Reading an antibody interface with a bacterial TOBE domain protein

The starting design is an antibody Fv of 238 residues, and it settles into no reliable position on its target, a bacterial TOBE domain protein.

Target sequence: MKLSARNILAGKVTAVETGNVTTHVKIDIGGTVVTASITNEAAADLALKVGDEACAIIKASDVIVGKN

Starting design: VH: QVQLVESGGGVVRPGRSLRLSCAASGFTFSNRGMNWVRQAPGKGLEWVAYINNDGSNKYYRDSVKGRFTISRDDSKNTLYLQMNSLRTEDTAVYYCARDLWGILDPDLSMIILGVWGLGTTVTVSS VL: DIVMTQSPLSLSVTPGEPASISCRSSQSLQEPDTVALLDWYLQKPGHSPQLLIYLVSLRASGVPDRFSGSGSGTEYTLKISRVEAEDVGVYYCMQSYEVPPTFGQGTKLEIK

In silico complex, binder last:
Amino acid sequence: MKLSARNILAGKVTAVETGNVTTHVKIDIGGTVVTASITNEAAADLALKVGDEACAIIKASDVIVGKN
Amino acid sequence: QVQLVESGGGVVRPGRSLRLSCAASGFTFSNRGMNWVRQAPGKGLEWVAYINNDGSNKYYRDSVKGRFTISRDDSKNTLYLQMNSLRTEDTAVYYCARDLWGILDPDLSMIILGVWGLGTTVTVSS
Amino acid sequence: DIVMTQSPLSLSVTPGEPASISCRSSQSLQEPDTVALLDWYLQKPGHSPQLLIYLVSLRASGVPDRFSGSGSGTEYTLKISRVEAEDVGVYYCMQSYEVPPTFGQGTKLEIK
């Protein structure tokens, strides 16, 4: 039985923007930037800084496919 | 300071029961998946059980399935392992271990053992 | 269950010299074109294990950059560029691609 997350995209943190309750984290995954919104607590627990190596982790079922 | 402290180990005969506890501090307990990992004397590491952040998903190694129950009480910041029908091969140091990442989606599990407790010793002998 | 096989099971290293530990899995630990679910742990003598490297190559907080991980598919390597006395202990790889997560048998590193 496989664990649930299927898309693990290695990258580098390019922005950490802390708001009142959430932190927006931008991760460059090889020329494309993924934006995540996480709790301030989660961001602090990870000690996120610009330049850190990190992964964007995306459930396969949350990926929306569009086509022309 | 993130800390995990196990308790409840002891010496028991085969067929008896023990309940292990793991007291957690220094982080939001309800945001983290939790694990039990054991190490028999002189042997390597063996994963035992997992519970996700809200307790809706639990996984066990086959050799303990039906005998062991992992549970959590978020109001007490405590992880438990109820061990029934203990066998001599269950003899080990038992560690609780916290997942590295706080993942709020209960359907997403990433078992990366980021923080480890001190361990509690269970000896099952006749 | 996915079987993880480490080699060597023991090694003695002169301080300042490199060390390399390999870990082989009985099946792939990754979906195509994604990062593998392979981590490394260190258990120093008399201590609990600690996370060293996660997702093949990412260093845990506080881990020195002389530790590096690499690999894909079924073959993974942990390298220590210059071994120090504090690196003594048993190194374990672990896969969490499938339940149950499984460890390698461990590699004991000693100082010569």

All structures and rankings here are computed, and no experiment supports them. Binder residues are marked VH or VL and numbered sequentially along each chain. Each mutant is built on and compared with the current lead, initially the starting design.

Q: With no dependable contacts to go on, what does glutamate in place of VH Gly102, in CDR-H3, do?

A: The mutant ranks better and becomes the current lead. VH Glu102 hydrogen-bonds to target Thr39 and rests against Thr39 and Ala42. A side chain probably provides an anchor that glycine cannot, despite the like charge of target Glu41 nearby.

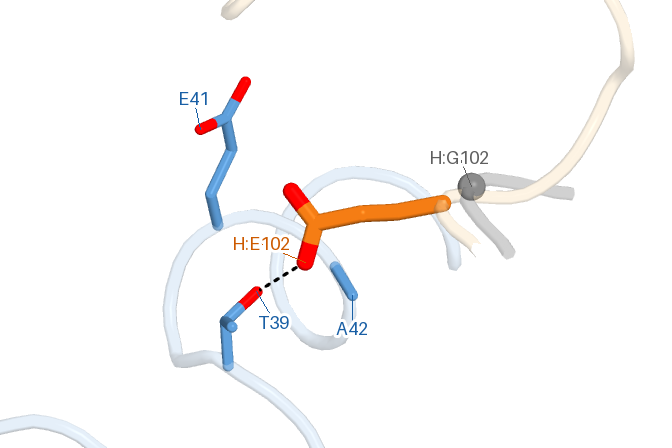
Glutamate (orange) in place of VH Gly102 (gray), with target Thr39, Glu41 and Ala42 (blue). Dashes in these pictures mark polar contacts in a single prediction; the text goes by what most predictions agree on, which may be fewer bonds.

Q: VL Ser96, in CDR-L3, only grazes target Leu3. How does alanine fare in its place?

A: It ranks about the same and is not kept. Alanine also grazes Leu3, suggesting that the hydroxyl matters little. Elsewhere, CDR-H3 loses packing on target Thr39 and backbone hydrogen bonds to Ser4, without evident cost.

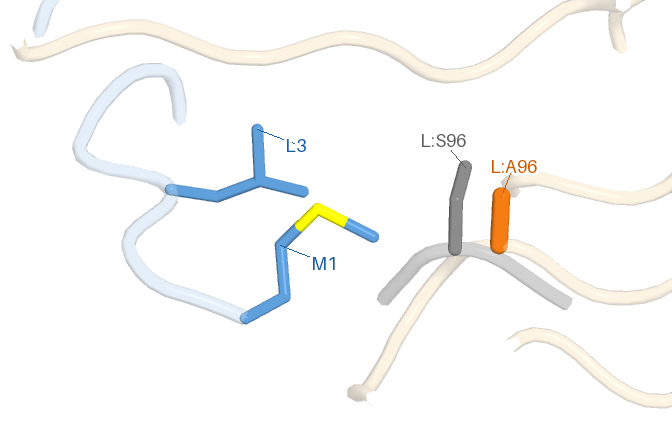
Alanine in place of VL Ser96, with target Met1 and Leu3.

Q: VL Glu98, in CDR-L3, lies against target Met1 and Lys2. What if arginine takes its place, reversing the charge?

A: Predicted binding is essentially unchanged, and the current lead stays. Arginine lies against the same residues, while some VH contacts shift toward target Leu3 and Arg6. This position seems to tolerate a long side chain of either charge.

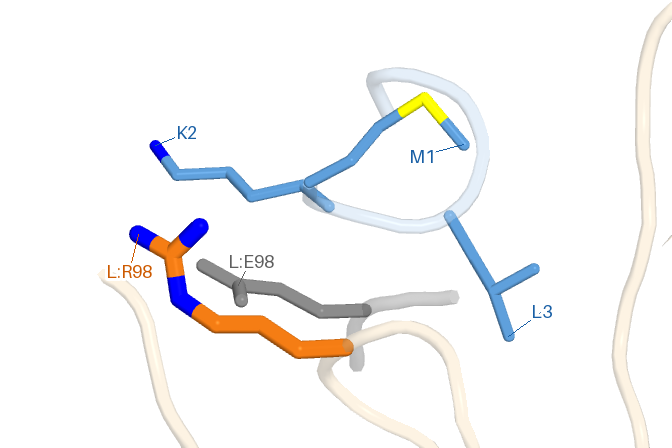
Arginine in place of VL Glu98, with target Met1, Lys2 and Leu3.

Q: What about serine in place of VL Thr34 together with tryptophan in place of VL Val99? The threonine, in CDR-L1, skims the target strand from Arg6 to Leu9. The valine, in CDR-L3, touches target Leu3 and pairs backbones with Met1.

A: This is a better predicted binder, and both edits carry forward. VL Ser34 hydrogen-bonds to the backbone of target Ile8, while VL Trp99 keeps valine's contacts and adds packing on target Met1. Either could explain the gain, which comes despite lost contacts at target Thr39, Glu41 and Glu53.

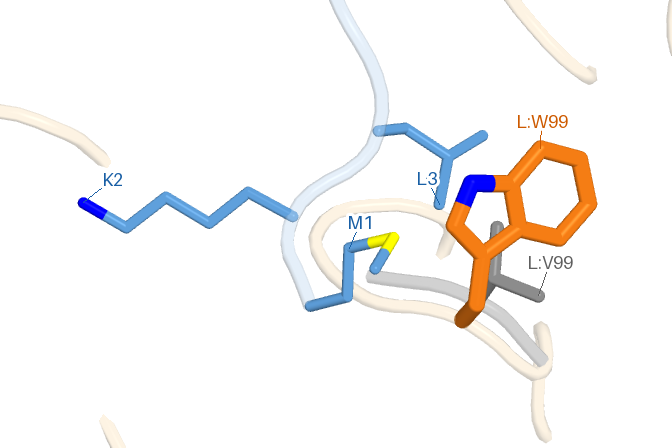
Tryptophan in place of VL Val99, with target Met1, Lys2 and Leu3.

Q: VH Glu102 hydrogen-bonds to target Thr39. VL Tyr97, in CDR-L3, rests on and hydrogen-bonds to target Lys2, and pairs backbones with Leu3. What follows from threonine in place of Glu102 and tryptophan in place of Tyr97?

A: The mutant ranks worse and is set aside. Threonine touches target Leu46 but drops the Thr39 bond, and tryptophan retains only the backbone pairing. Either lost hydrogen bond could be responsible.

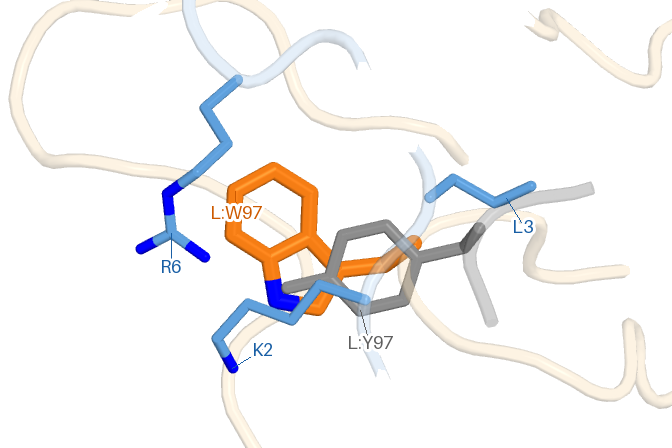
Tryptophan in place of VL Tyr97, with target Lys2, Leu3 and Arg6.

Q: In CDR-H3, VH Arg98 just reaches target Asp45, and VH Asp105 forms a salt bridge with target Lys59, near the like-charged Asp62. How do tyrosine in place of Arg98 and threonine in place of Asp105 fare?

A: They give a far poorer predicted binder, and neither is kept. The Fv no longer has a well-defined position on the target. Removing complementary charges is a plausible cause, though the two edits cannot be separated.

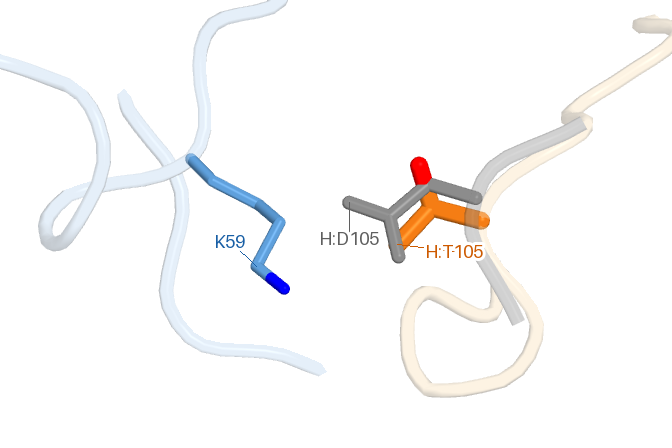
Threonine in place of VH Asp105, with target Lys59.

Q: VH Leu104, also in CDR-H3, brushes target Thr39. Does serine in its place matter?

A: The design ranks worse, so leucine stays. Serine makes no lasting target contact. So faint a lost contact hardly explains the result, but leucine may help shape the loop.

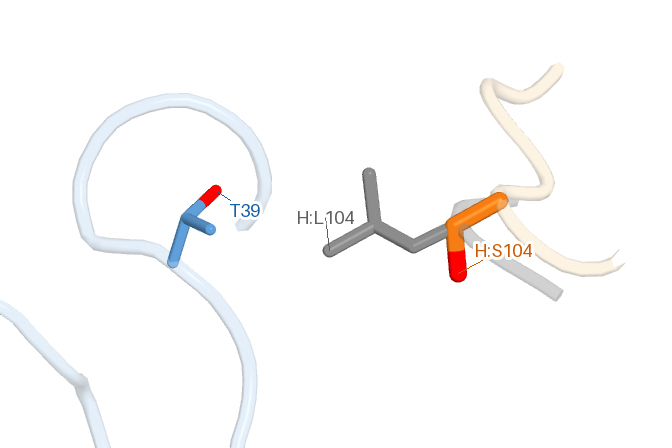
Serine in place of VH Leu104, with target Thr39.

Q: VL Val56, in CDR-L2, has no consistent contact with the target. What happens with asparagine in its place?

A: The result is a poorer predicted binder, and valine is retained. Asparagine does not engage the target either, so the contacts offer no explanation.

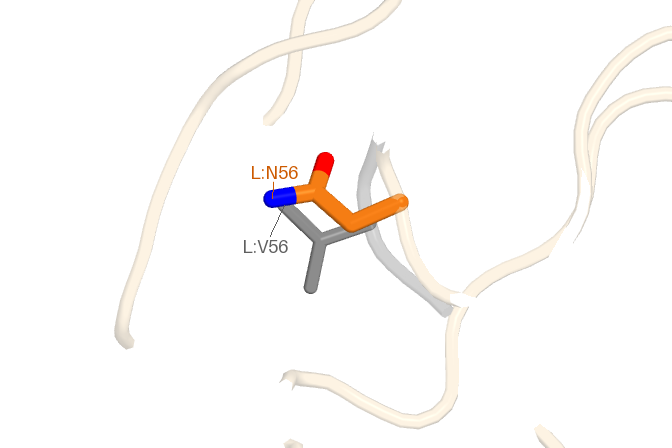
Asparagine in place of VL Val56, with no target residue close enough to show.

Q: VH Asp105 pairs with target Lys59, while VL Trp99 covers target Met1 and Leu3. What of tyrosine in place of Asp105 plus phenylalanine in place of Trp99?

A: This mutant ranks far worse and is dropped. No reliable arrangement of the complex remains. Both mutants lacking VH Asp105 end this way, which points to its salt bridge, although each carries a second edit.

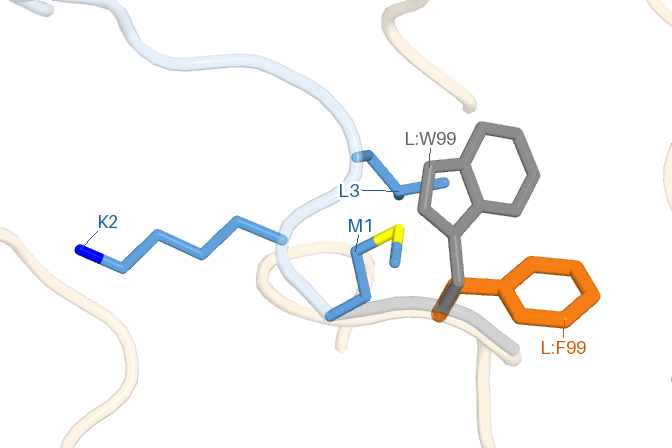
Phenylalanine in place of VL Trp99, with target Met1, Lys2 and Leu3.

Q: VH Trp101, in CDR-H3, presses against target Leu46 and Ile57. How does leucine do in its place?

A: It makes a far better predicted binder, which becomes the current lead. Leucine keeps only the Leu46 contact, but VH Arg98 gains a salt bridge to target Asp45, VH Thr28 a backbone hydrogen bond to target Glu41, and VH Glu102 packing on target Thr39. The smaller hydrophobic side chain probably lets VH sit more snugly against the target helix.

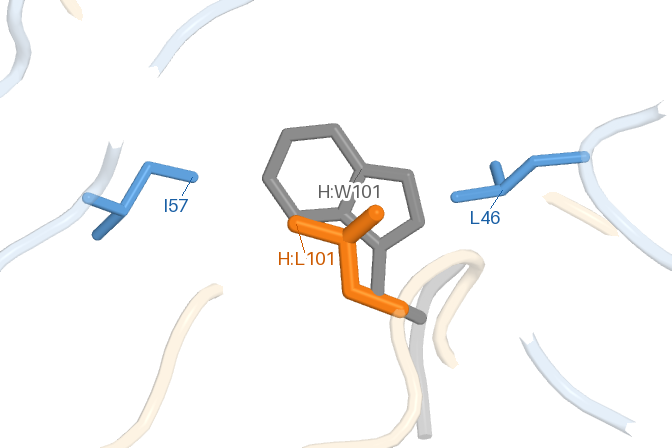
Leucine in place of VH Trp101, with target Leu46 and Ile57.

Q: VL Trp99 still covers target Met1 and Leu3 and bonds to the Met1 backbone. What does isoleucine in its place change?

A: The ranking hardly moves, so tryptophan remains. Isoleucine keeps the backbone bond and the Leu3 contact, and VH Tyr59 also reaches target Leu3. The large ring appears dispensable.

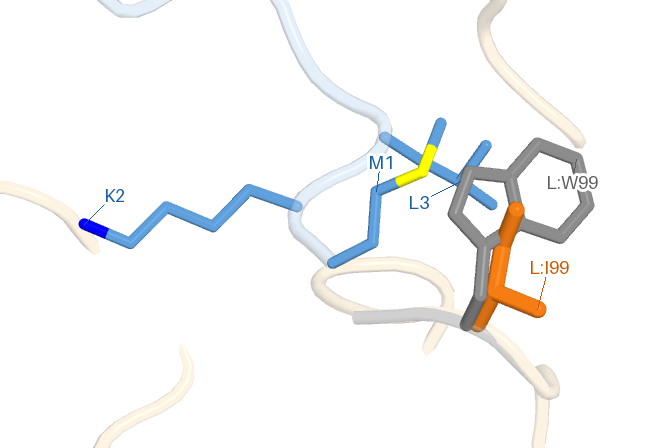
Isoleucine in place of VL Trp99, with target Met1, Lys2 and Leu3.

Q: VH Arg32, in CDR-H1, forms a salt bridge with target Asp45. What is the effect of asparagine in its place?

A: The mutant ranks worse, and arginine stays. Asparagine has no stable target contact, probably because it lacks both the reach and the positive charge that suit this acidic helix.

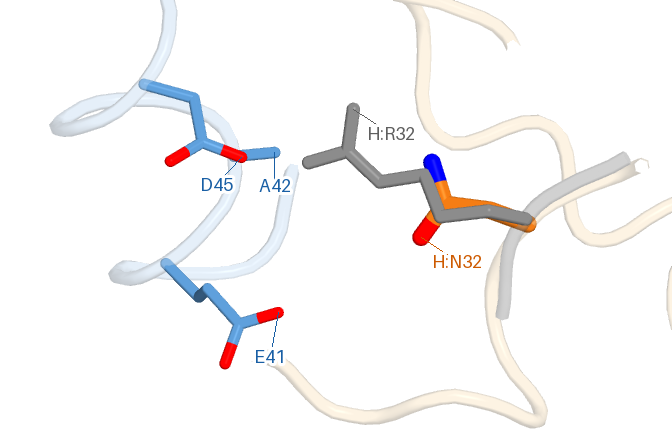
Asparagine in place of VH Arg32, with target Glu41, Ala42 and Asp45.

Q: VH Asn53, in CDR-H2, makes no persistent target contact, while VL Trp99 lies on target Met1 and Leu3. How about tyrosine in place of Asn53 with valine in place of Trp99?

A: The pair ranks about level with the current lead and is not adopted. Tyrosine finds no steady partner, and valine preserves tryptophan's contacts. VH Tyr59 and Asp105 add packing on target Leu3 and Lys59, respectively. Again, VL position 99 seems to accept hydrophobic residues of different sizes.

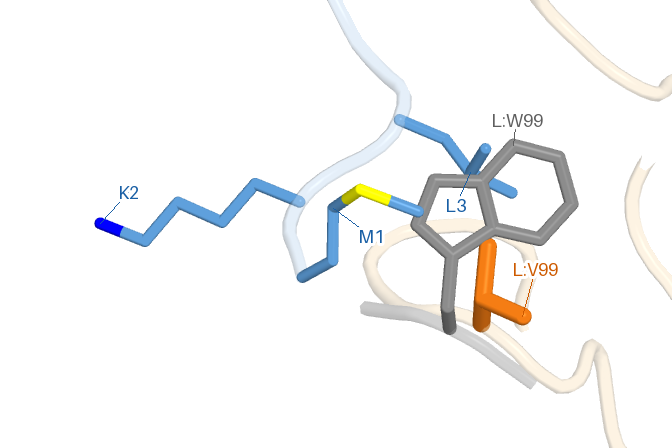
Valine in place of VL Trp99, with target Met1, Lys2 and Leu3.

Q: VL Leu58, in CDR-L2, rests on Glu53 and Ala54 in a target strand. What comes of valine in its place?

A: A poorer predicted binder results, so the edit is left behind. Valine loses both contacts and is likely too short to reach the strand.

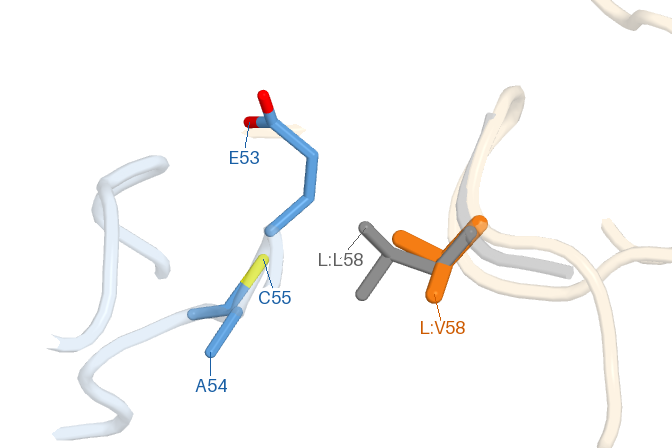
Valine in place of VL Leu58, with target Glu53, Ala54 and Cys55.

Q: And tryptophan in place of VL Leu58, facing the same target Glu53 and Ala54?

A: It ranks worse too, and leucine stays. Tryptophan keeps those contacts and adds target Cys55, and VL Ser96 gains a backbone hydrogen bond to target Ser4. However, VH Leu101, VL Val35 and VL Leu55 lose their packing on target Leu46, Ala10 and Cys55, respectively. The bulky ring may displace the rest of the interface.

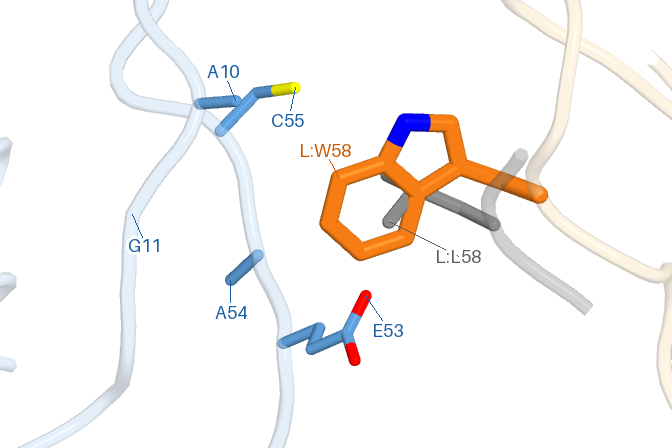
Tryptophan in place of VL Leu58, with target Ala10, Glu53, Ala54 and Cys55.

Q: VL Tyr54, a framework residue, lightly touches target Leu46. What does valine in its place do?

A: The two designs rank much alike, and the current lead is unchanged. Valine has no regular target contact, and VL Leu55 comes off target Ile8, apparently at little cost.

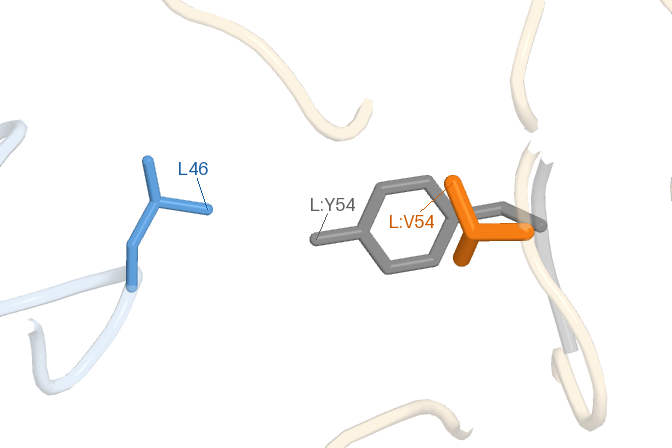
Valine in place of VL Tyr54, with target Leu46.

The best design overall carries VH Leu101, VH Glu102, VL Ser34 and VL Trp99. It ranks far better than the start, and its interface is confidently predicted.

Final design: VH: QVQLVESGGGVVRPGRSLRLSCAASGFTFSNRGMNWVRQAPGKGLEWVAYINNDGSNKYYRDSVKGRFTISRDDSKNTLYLQMNSLRTEDTAVYYCARDLLEILDPDLSMIILGVWGLGTTVTVSS VL: DIVMTQSPLSLSVTPGEPASISCRSSQSLQEPDSVALLDWYLQKPGHSPQLLIYLVSLRASGVPDRFSGSGSGTEYTLKISRVEAEDVGVYYCMQSYEWPPTFGQGTKLEIK

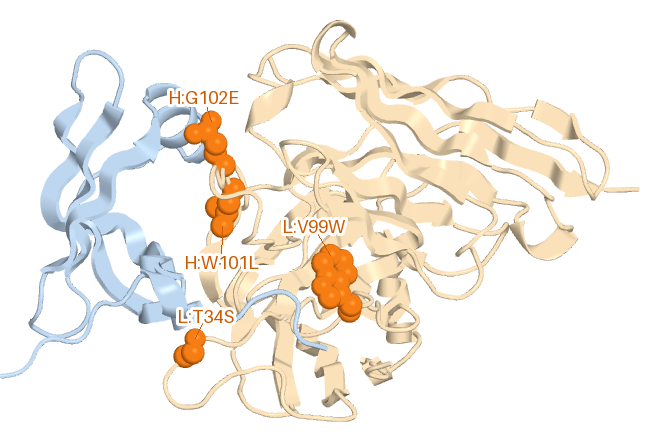
The final complex, with the target pale blue, the binder pale orange and side chains that differ from the start as orange spheres.

Against the target's acidic helix, the predictions favor long, positive side chains, with VH Arg32 and Arg98 both pairing with target Asp45. Nearby, they prefer leucine to tryptophan at VH 101, facing target Leu46, and glutamate at VH 102, hydrogen-bonded to target Thr39. A negative charge at VH 105 opposite target Lys59 also looks important, though that evidence comes from paired edits.

At the target's N-terminus, the modelled interface uses backbone hydrogen bonds from VL Tyr97 and Trp99 to target Leu3 and Met1, while VL Ser34 and Val35 bond to the backbone of target Ile8. Side chains have some freedom here: glutamate or arginine serves at VL 98, and tryptophan, isoleucine or valine at VL 99. VL 58 is more selective, favoring a medium-sized leucine against target Glu53 and Ala54.

The predictions argue against removing the charged partners of target Asp45 and Lys59, placing bulky rings at VH 101 or VL 58, and shortening VL 58. They also disfavor small polar replacements for VH Leu104 and VL Val56, even though these residues have little or no contact with the target.